The most distinctive feature of this site is a phenylalanine ring on a helix crowded with glutamates, so a binder here has to satisfy greasy surface and negative charge side by side. The target was an ArsR family transcriptional regulator from Halobacteria, a family of DNA-binding proteins. The binder was a nanobody, numbered here straight along its chain. All structures and binding outcomes below came from computation, not from experiment, and any of them could be mistaken.

Target sequence: MPTEIKRDGPENDDAYSDDAPLTHVFGESGKVKILSALLSERDHDLTISDIHKISGVARSTVYENIGELQEMGLVVKTRERGGSQMYQINTDNEIVDHISKVEELAFERLLELER

Starting nanobody: QVQLQESGGGLVEAGGSLRLSCLGSGLGDSIKRIGWFRQAPGKEREFVASIRLRSGYTNYADSVKGRFTISRDNAKNTVYLQMSSLKPEDTAVYYCAGLLSRYNRVWGQGTQVTVSS

The predicted pose of the binder on its target:
């Protein structure tokens, strides 16, 4: 397998969620990208700024979507640091467990399809 | 830049064991997960096992569960695939790979595993 050559130019969206496996299943909505970012960092809580950087989703879109993710029990508020609310994927939620499995299978299939 | 290199392949008798290594360079935080894939002559590539580098969480294809173990040594930037109870149908070129971006992936060159009966 040849190693991919990185594209030259302003690749400002090296955010994990822009190429996250879930986006290949469900599309590139802000909610899917935010969830992908939180799954990729499941051992840590994140600020809105962290979510923005990792997901590649504008801060306004993060604000618009985080509440619904909390209502579904997929994301929890953890603590505040320096006036910033922190958020984390809710690993105690069975929906998260199943979404995580979908993400694993999507990762596997994406790499199977590459030549 | 990220590069992956497999090693440890070879010829082994059925029922035997072999350990593959995937050495990464330039990994940093750009790759969060490494997978092993294999391709036998005339067949499509298939997933074998994966590991999340930070947490150590693993996943396996059904065909290798209980026989293969994936692990990592983050200090050495290496992911291992311990293969046991090998069968002739495990014969393939084994590749390690990771996901960099939507359209960019990193793959090793592959290492041949041949299981004789």

The phenylalanine is the target's Phe107. Around it lay Glu103, Glu104, Glu108 and Glu112, with Leu110 and Leu111 adding hydrophobic surface. Asp13, Asp14 and Asp19 brought more negative charge, while Arg42 and Arg115 were positive spots in loops.

In the starting model, the binder's Arg33 (CDR1) formed salt bridges with Glu103 and Glu104 and packed on Phe107. Arg52 (CDR2) paired with the same glutamates but sat near Arg42, a like charge. In CDR3, Leu99 packed on Phe107 and Leu111, and Arg105 paired with Asp19 and Glu114. Each mutant carried several substitutions, so its outcome belongs to the set.

The first mutant combined arginine 102 to asparagine and arginine 105 to proline, both in CDR3. Predicted affinity stayed about level, and the parent was kept. Arg102 had paired with Glu28; the backbone of Asn102 instead hydrogen-bonded to Ser17. Pro105 packed on Glu114 but lost the salt bridges to Asp19 and Glu114. The contacts do not show why these losses cost so little.

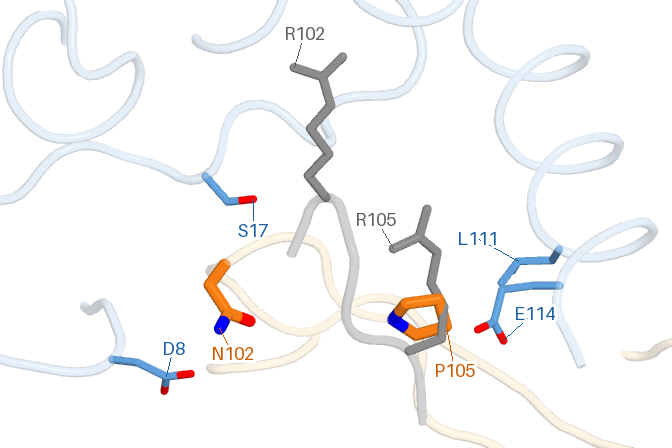
Arginine 102 to asparagine and arginine 105 to proline, with the old binder laid onto the new pose; old side chains are gray, new ones orange, and target residues, including Ser17, Leu111 and Glu114, blue. Dashes in these pictures mark polar contacts in a single prediction; the description keeps to bonds found in a majority of the models.

The next mutant took arginine 52 to valine, tyrosine 103 to arginine and arginine 105 to tyrosine. It was predicted to weaken binding, and the parent stayed. Val52 packed on Tyr16 but gave up the salt bridges to Glu103 and Glu104. Tyr103 had made only slight contact with Asp19; Arg103 packed on His24, and its backbone hydrogen-bonded to Asp19. Tyr105 packed on Leu110, Leu111 and Glu114 as the binder shifted. Losing the charge at 105 may have hurt, although proline there had held level in other company.

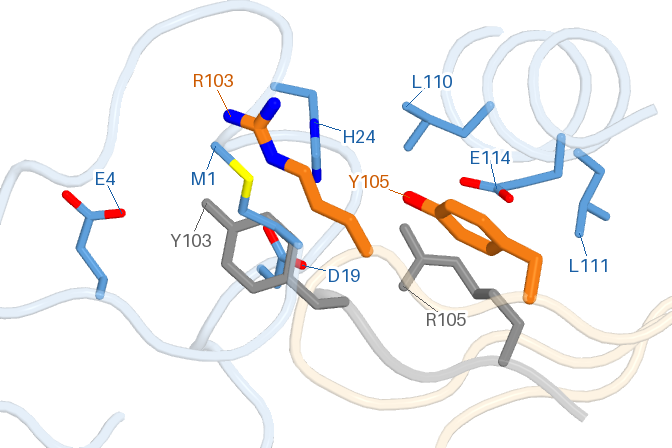
Arginine 105 to tyrosine and tyrosine 103 to arginine, with target residues including Asp19, His24, Leu111 and Glu114.

Arginine 33 to lysine was then paired with arginine 105 to isoleucine. The predicted effect was strongly negative, so neither substitution was carried forward. The parent's Arg33 held Glu103, Glu104 and Phe107, and its Arg105 held Asp19, Leu111 and Glu114. The mutant could not be placed reliably, so its new contacts cannot be read. Isoleucine has no charge to offer the acids, a likely part of the loss, while lysine at least kept its charge.

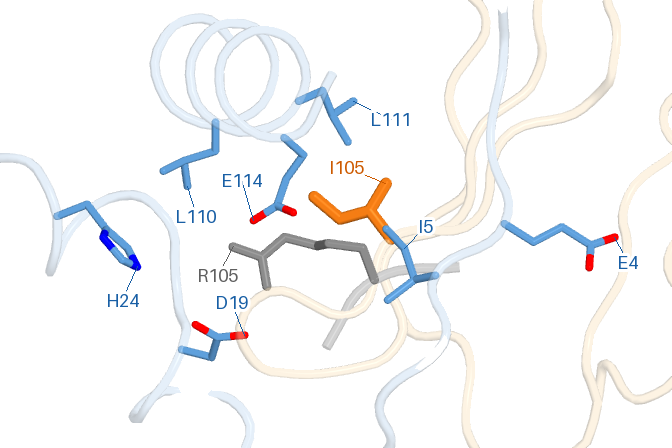
Arginine 105 to isoleucine, with target residues including Asp19, Leu110, Leu111 and Glu114.

Arginine 102 to glycine came together with tyrosine 103 to tryptophan. Predicted affinity increased, and this mutant became the parent. Gly102 gave up the salt bridge to Glu28 and only brushed Tyr16. Trp103, by contrast, packed on Asp19, Ala20, Pro21 and Ser36, where the tyrosine had made little contact. The larger aromatic surface probably helped, though the two substitutions were not separated.

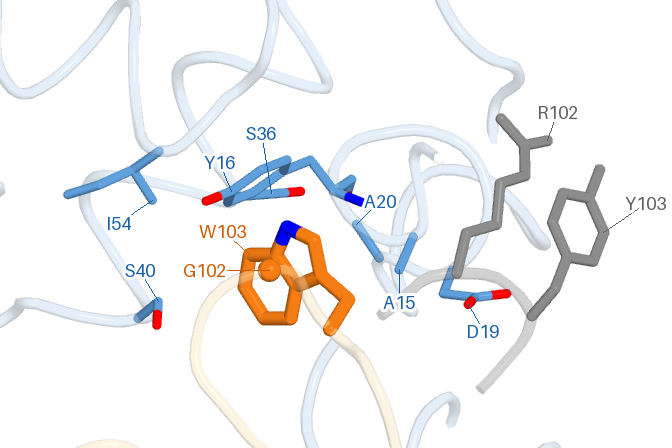
Tyrosine 103 to tryptophan and arginine 102 to glycine, with the old binder laid onto the new pose and target residues including Tyr16, Asp19, Ala20 and Ser36.

On this new parent, three arginines changed at once: 33 to tryptophan, 52 to histidine and 105 to threonine. The modelled interaction became far weaker, and the parent held its place. Arg33 and Arg52 had both paired with Glu103 and Glu104. Arg105 had paired with Asp19 and Glu114, and its side chain had also hydrogen-bonded to the backbone of Asp19. No trustworthy pose showed what replaced them. Neutral tryptophan and threonine could not have restored the charge pairs at 33 and 105, which probably contributed.

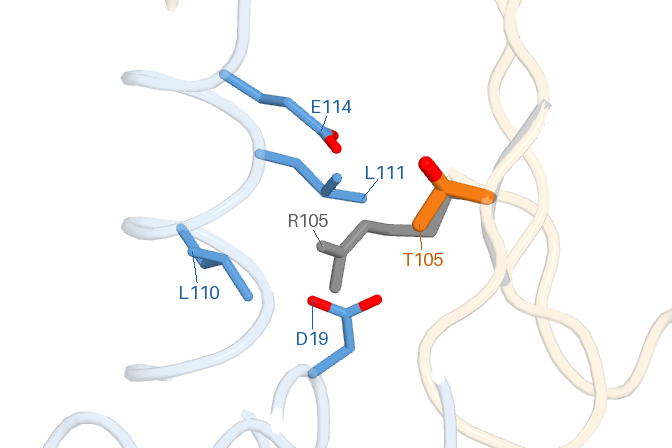
Arginine 105 to threonine, with the variant laid onto the earlier design's pose and the target's Asp19, Leu110, Leu111 and Glu114.

Another mutant carried arginine 33 to leucine, serine 55 to isoleucine and glycine 102 to aspartate. It was predicted to weaken binding severely, and the parent was unchanged. Arg33 had served both the glutamates and Phe107, whereas Ser55 had only light contact with Asp43 and Gly102 with Tyr16. The model gave no dependable placement. Leucine could suit the phenylalanine but not the glutamates, a plausible share of the damage.

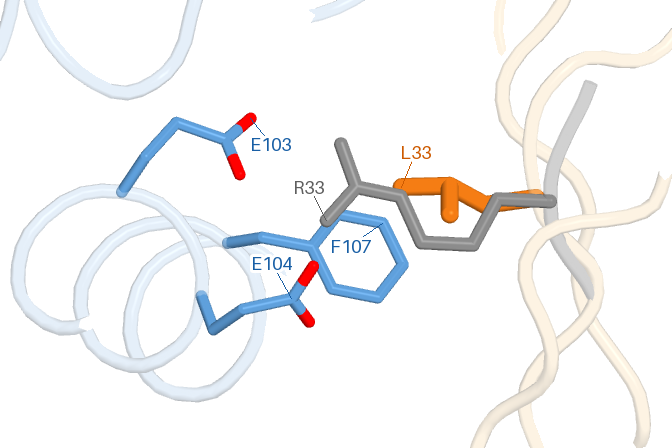
Arginine 33 to leucine, with the variant laid onto the earlier design's pose and the target's Glu103, Glu104 and Phe107.

Tyrosine 57 to threonine and asparagine 59 to histidine, both in CDR2, were joined by arginine 105 to histidine. Predicted affinity decreased sharply, so the parent remained. His105 still packed on Leu111 and Glu114 and hydrogen-bonded to Glu114, but its links to Asp19 were gone. His59 kept a hydrogen bond to Glu108 and packed on Leu105; Thr57 found no lasting partner. The binder also shifted, costing Arg52 both salt bridges. Histidine is a less dependable positive charge than arginine, which may have mattered at 105.

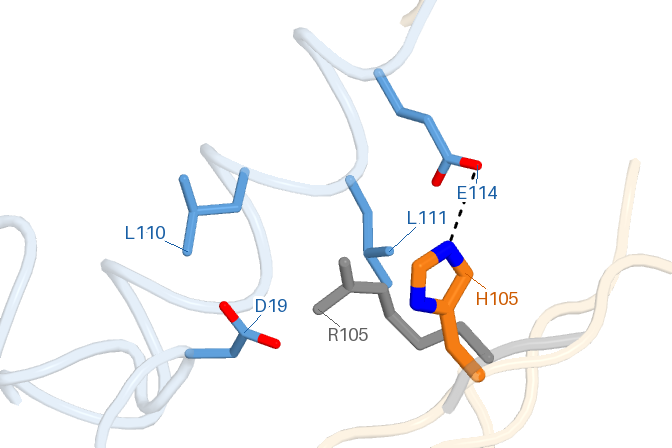
Arginine 105 to histidine, with the target's Asp19, Leu110, Leu111 and Glu114.

Arginine 52 to lysine was tried with leucine 99 to phenylalanine. The predicted effect was heavily negative, and the parent survived. Arg52 had paired with Glu103 and Glu104 while sitting near Arg42, and Leu99 had packed on Phe107. Lysine preserved the charge and phenylalanine the hydrophobic character, so the old contacts do not explain the fall. Without a reliable pose, the new ones cannot either.

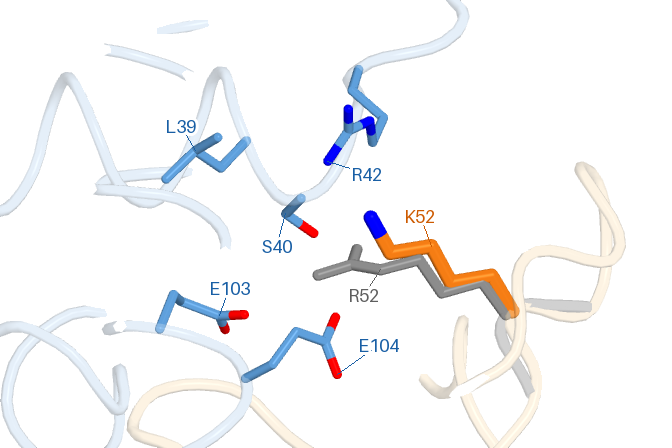
Arginine 52 to lysine, with the variant laid onto the earlier design's pose and target residues including Ser40, Arg42, Glu103 and Glu104.

Position 52 changed again, this time arginine to tryptophan, alongside serine 101 to proline in CDR3. The mutant was predicted to strengthen binding and became the new parent. Trp52 packed on Ser40 in place of the salt bridges to Glu103 and Glu104, and Pro101 touched Asp19 lightly. In the shifted pose, Leu99 also packed on Leu110 and Leu111, and the side chain of Trp107 hydrogen-bonded to the backbone of Leu111. Against that, Arg33 lost Glu104. The added hydrophobic contact probably outweighed the lost charge pairs.

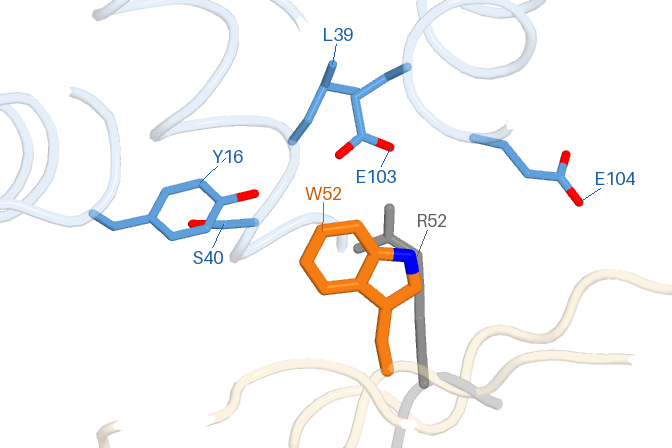
Arginine 52 to tryptophan, with target residues including Tyr16, Ser40, Glu103 and Glu104.

Leucine 99 to valine and arginine 105 to lysine followed. Predicted affinity decreased, and the parent kept its place. Leu99 had packed on Phe107, Leu110 and Leu111; Val99 made only faint contact with Tyr16, Phe107 and Leu111. Lys105 retained Leu111 and the salt bridge to Glu114, but lost Arg115 and the hydrogen bond to the backbone of Leu113. Valine's smaller side chain is a reasonable explanation for the thinner packing at 99.

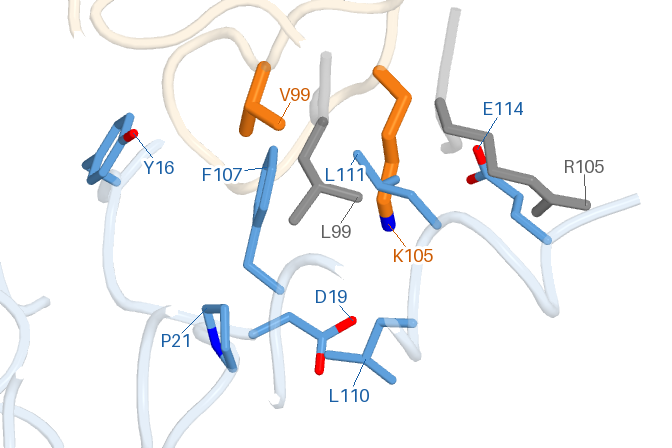
Arginine 105 to lysine and leucine 99 to valine, with target residues including Phe107, Leu110, Leu111 and Glu114.

A triple mutant took tryptophan 52 to histidine, proline 101 to lysine and arginine 105 to methionine. The modelled interaction was much weaker, and nothing was carried forward. Trp52 had packed on Ser40, Pro101 had grazed Asp19, and Arg105 had held Leu111, Glu114 and Arg115. The new pose was too uncertain to interpret. Methionine could keep hydrophobic contact but could not pair with Glu114, a probable cost.

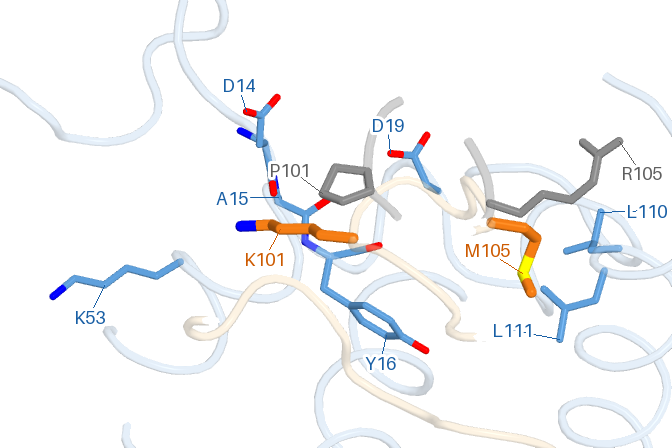
Arginine 105 to methionine and proline 101 to lysine, with the variant laid onto the earlier design's pose and target residues including Asp19, Leu110 and Leu111.

Tryptophan 52 to serine was combined with tyrosine 57 to aspartate and glycine 102 to lysine. This set was predicted to weaken binding greatly, leaving the parent as it was. Trp52 had packed on Ser40 and Tyr57 on Arg42, while the backbone of Gly102 had hydrogen-bonded to Asp19. The model could not settle the mutant. Serine is far too small to replace tryptophan's surface, which may account for some of the loss.

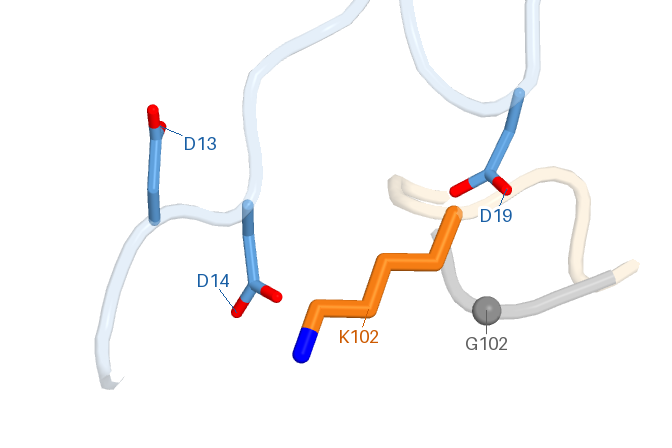
Glycine 102 to lysine, with the variant laid onto the earlier design's pose and the target's Asp13, Asp14 and Asp19.

Next came serine 50 to glycine, glycine 98 to proline and tryptophan 103 to tyrosine. Predicted affinity fell a long way, and the parent stayed. Ser50 had barely met Phe107, and Gly98 had barely met Leu111. Trp103 had packed on His24 and Arg115, and tyrosine remained aromatic, if smaller. With no firm pose, the contacts do not reveal which substitution did the harm.

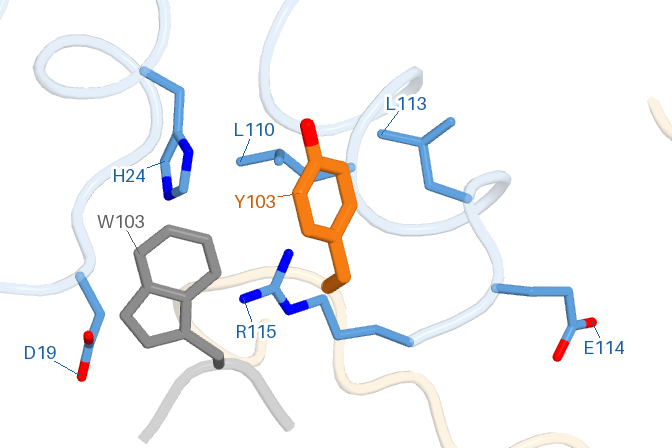
Tryptophan 103 to tyrosine, with the variant laid onto the earlier design's pose and target residues including Asp19, His24, Glu114 and Arg115.

Aspartate 29 to lysine in CDR1 was joined by tryptophan 52 to phenylalanine and tryptophan 103 to phenylalanine. The predicted effect was positive, and all three substitutions entered the parent. Lys29 packed on Asp13, where the aspartate had made no steady contact. Phe52 kept Ser40 and added Tyr16; Phe103 kept His24 but lost Arg115. Elsewhere, the side chain of Lys32 hydrogen-bonded to the backbone of Asp13, and Arg54 paired with Asp14 and packed on Ile54. Phe52's new aromatic partner offers one plausible reason for the gain.

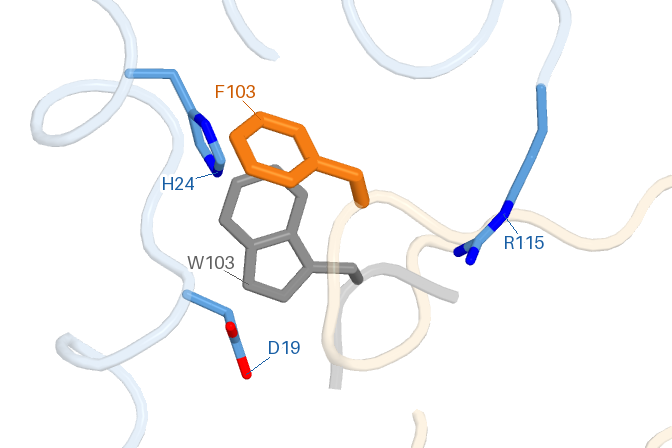
Tryptophan 103 to phenylalanine, with the target's Asp19, His24 and Arg115.

Lysine 29 to arginine, tyrosine 57 to leucine and asparagine 59 to arginine formed the next mutant. The modelled interaction got far weaker, and the parent was retained. Arg29 lost Asp13, and Leu57 kept Arg42 but not Asp43. Arg59 gained salt bridges to Glu104 and Glu108, yet lay close to Lys101, a like charge that may have offset them. In the shifted pose, Phe52 lost Tyr16 and Arg54 lost Asp14, although Lys32 gained a salt bridge to Glu41.

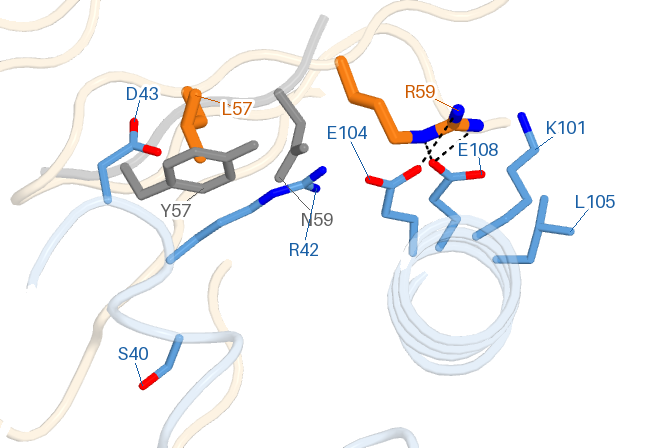
Asparagine 59 to arginine and tyrosine 57 to leucine, with target residues including Arg42, Asp43, Lys101, Glu104 and Glu108.

Arginine 33 to glutamate was tested with tyrosine 57 to arginine. Predicted affinity dropped steeply, so the parent stood. Glu33 still packed on Phe107 but lost the salt bridge to Glu103. Arg57 picked that partner up and hydrogen-bonded to the backbone of Leu39, though it sat near like-charged Arg42. Lys29 lost Asp13, and Arg54 lost Asp14. A negative side chain at 33, facing an acidic helix, was probably unfavorable.

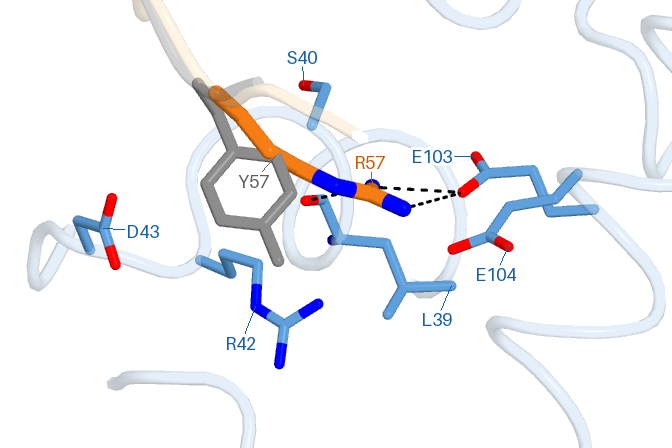
Tyrosine 57 to arginine, with target residues including Leu39, Arg42, Asp43 and Glu103.

Glycine 35 to serine, phenylalanine 52 to asparagine and phenylalanine 103 to tyrosine were then combined. They were predicted to weaken binding drastically, and the parent was untouched. Gly35 had made slight contact with Phe107, Phe52 had packed on Tyr16 and Ser40, and Phe103 had packed on His24. The mutant's pose was not dependable. Asparagine is small and polar, a poor substitute for phenylalanine against Tyr16, and this may have contributed.

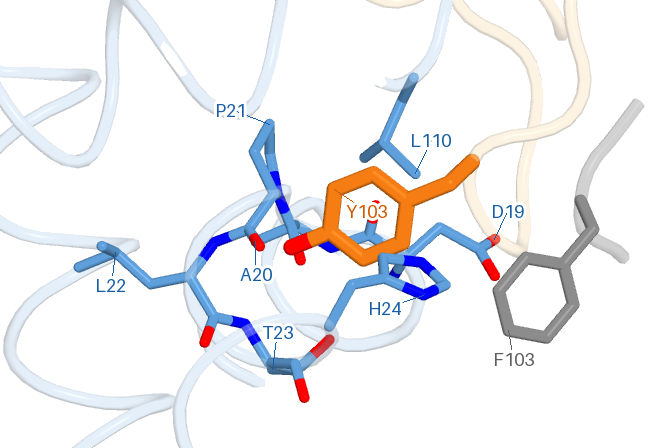
Phenylalanine 103 to tyrosine, with the variant laid onto the earlier design's pose and target residues including Asp19, Pro21, His24 and Leu110.

Tyrosine 57 to serine was paired with arginine 105 to phenylalanine. The predicted effect was strongly negative, and the parent was kept once more. Ser57 only skimmed the stretch from Ser40 to Asp43. Phe105 packed on Leu110, Leu111 and Glu114, but could not replace arginine's side-chain hydrogen bonds to the backbones of Leu110 and Leu113, a likely cost. Lys29 also lost Asp13, Arg54 lost Asp14, and Leu99 lost Phe107.

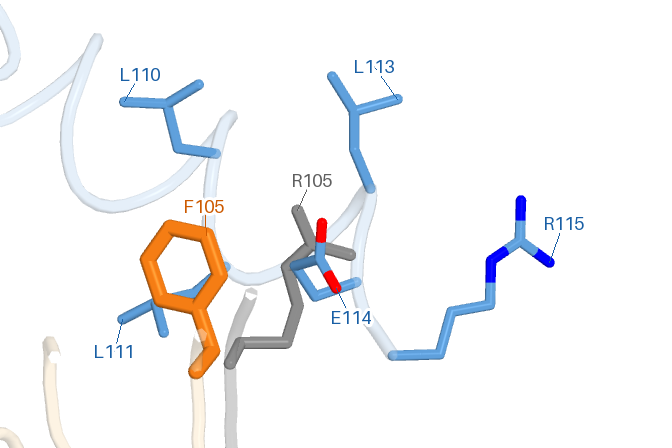
Arginine 105 to phenylalanine, with the target's Leu110, Leu111, Leu113, Glu114 and Arg115.

The overall best was therefore the parent carrying lysine 29, phenylalanine 52, proline 101, glycine 102 and phenylalanine 103. Its predicted affinity was far above that of the starting nanobody, and its modelled interface was confident.

Best design: QVQLQESGGGLVEAGGSLRLSCLGSGLGKSIKRIGWFRQAPGKEREFVASIFLRSGYTNYADSVKGRFTISRDNAKNTVYLQMSSLKPEDTAVYYCAGLLPGFNRVWGQGTQVTVSS

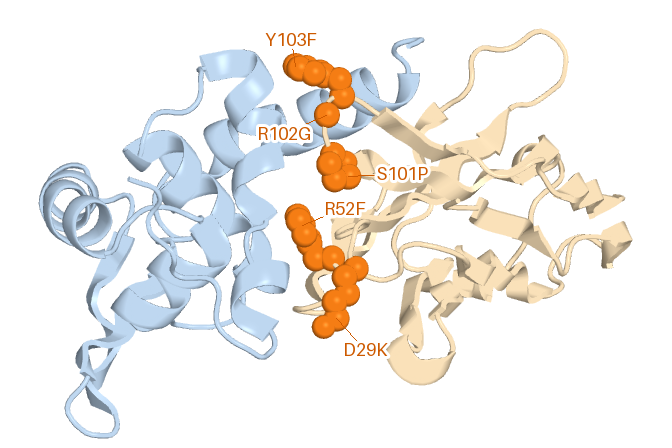
The whole final complex, with the target pale blue, the binder pale orange, and the side chains that differ from the start shown as orange spheres.

What, then, did this target want from a binder? The predictions favored arginine at 33, against Glu103 and Phe107: lysine, tryptophan, leucine and glutamate all appeared in much weaker mutants, always with other substitutions. Arginine was also favored at 105, beside Leu111, Leu113 and Glu114. Seven of its eight replacements came in weaker mutants, and proline, the exception, only held level.

At 52, the two gains came with tryptophan and then phenylalanine, near Ser40 and Tyr16. Valine, histidine, lysine, serine and asparagine all sat in losing sets. At 103, tryptophan and phenylalanine likewise accompanied gains, packing near His24 in the later poses; arginine and tyrosine did not. Leucine at 99 suited Phe107, Leu110 and Leu111 better than valine or phenylalanine appeared to.

Tyrosine at 57, beside Arg42 and Asp43, was never replaced without a large predicted loss, but never replaced alone. Glycine at 102 and lysine at 29, near Asp13, arrived in improved sets, so their separate value is unproven. Overall, the predictions favored keeping positive charge at 33 and 105, placing large aromatic side chains at 52 and 103, and avoiding negative charge at 33 and small or polar side chains at 52.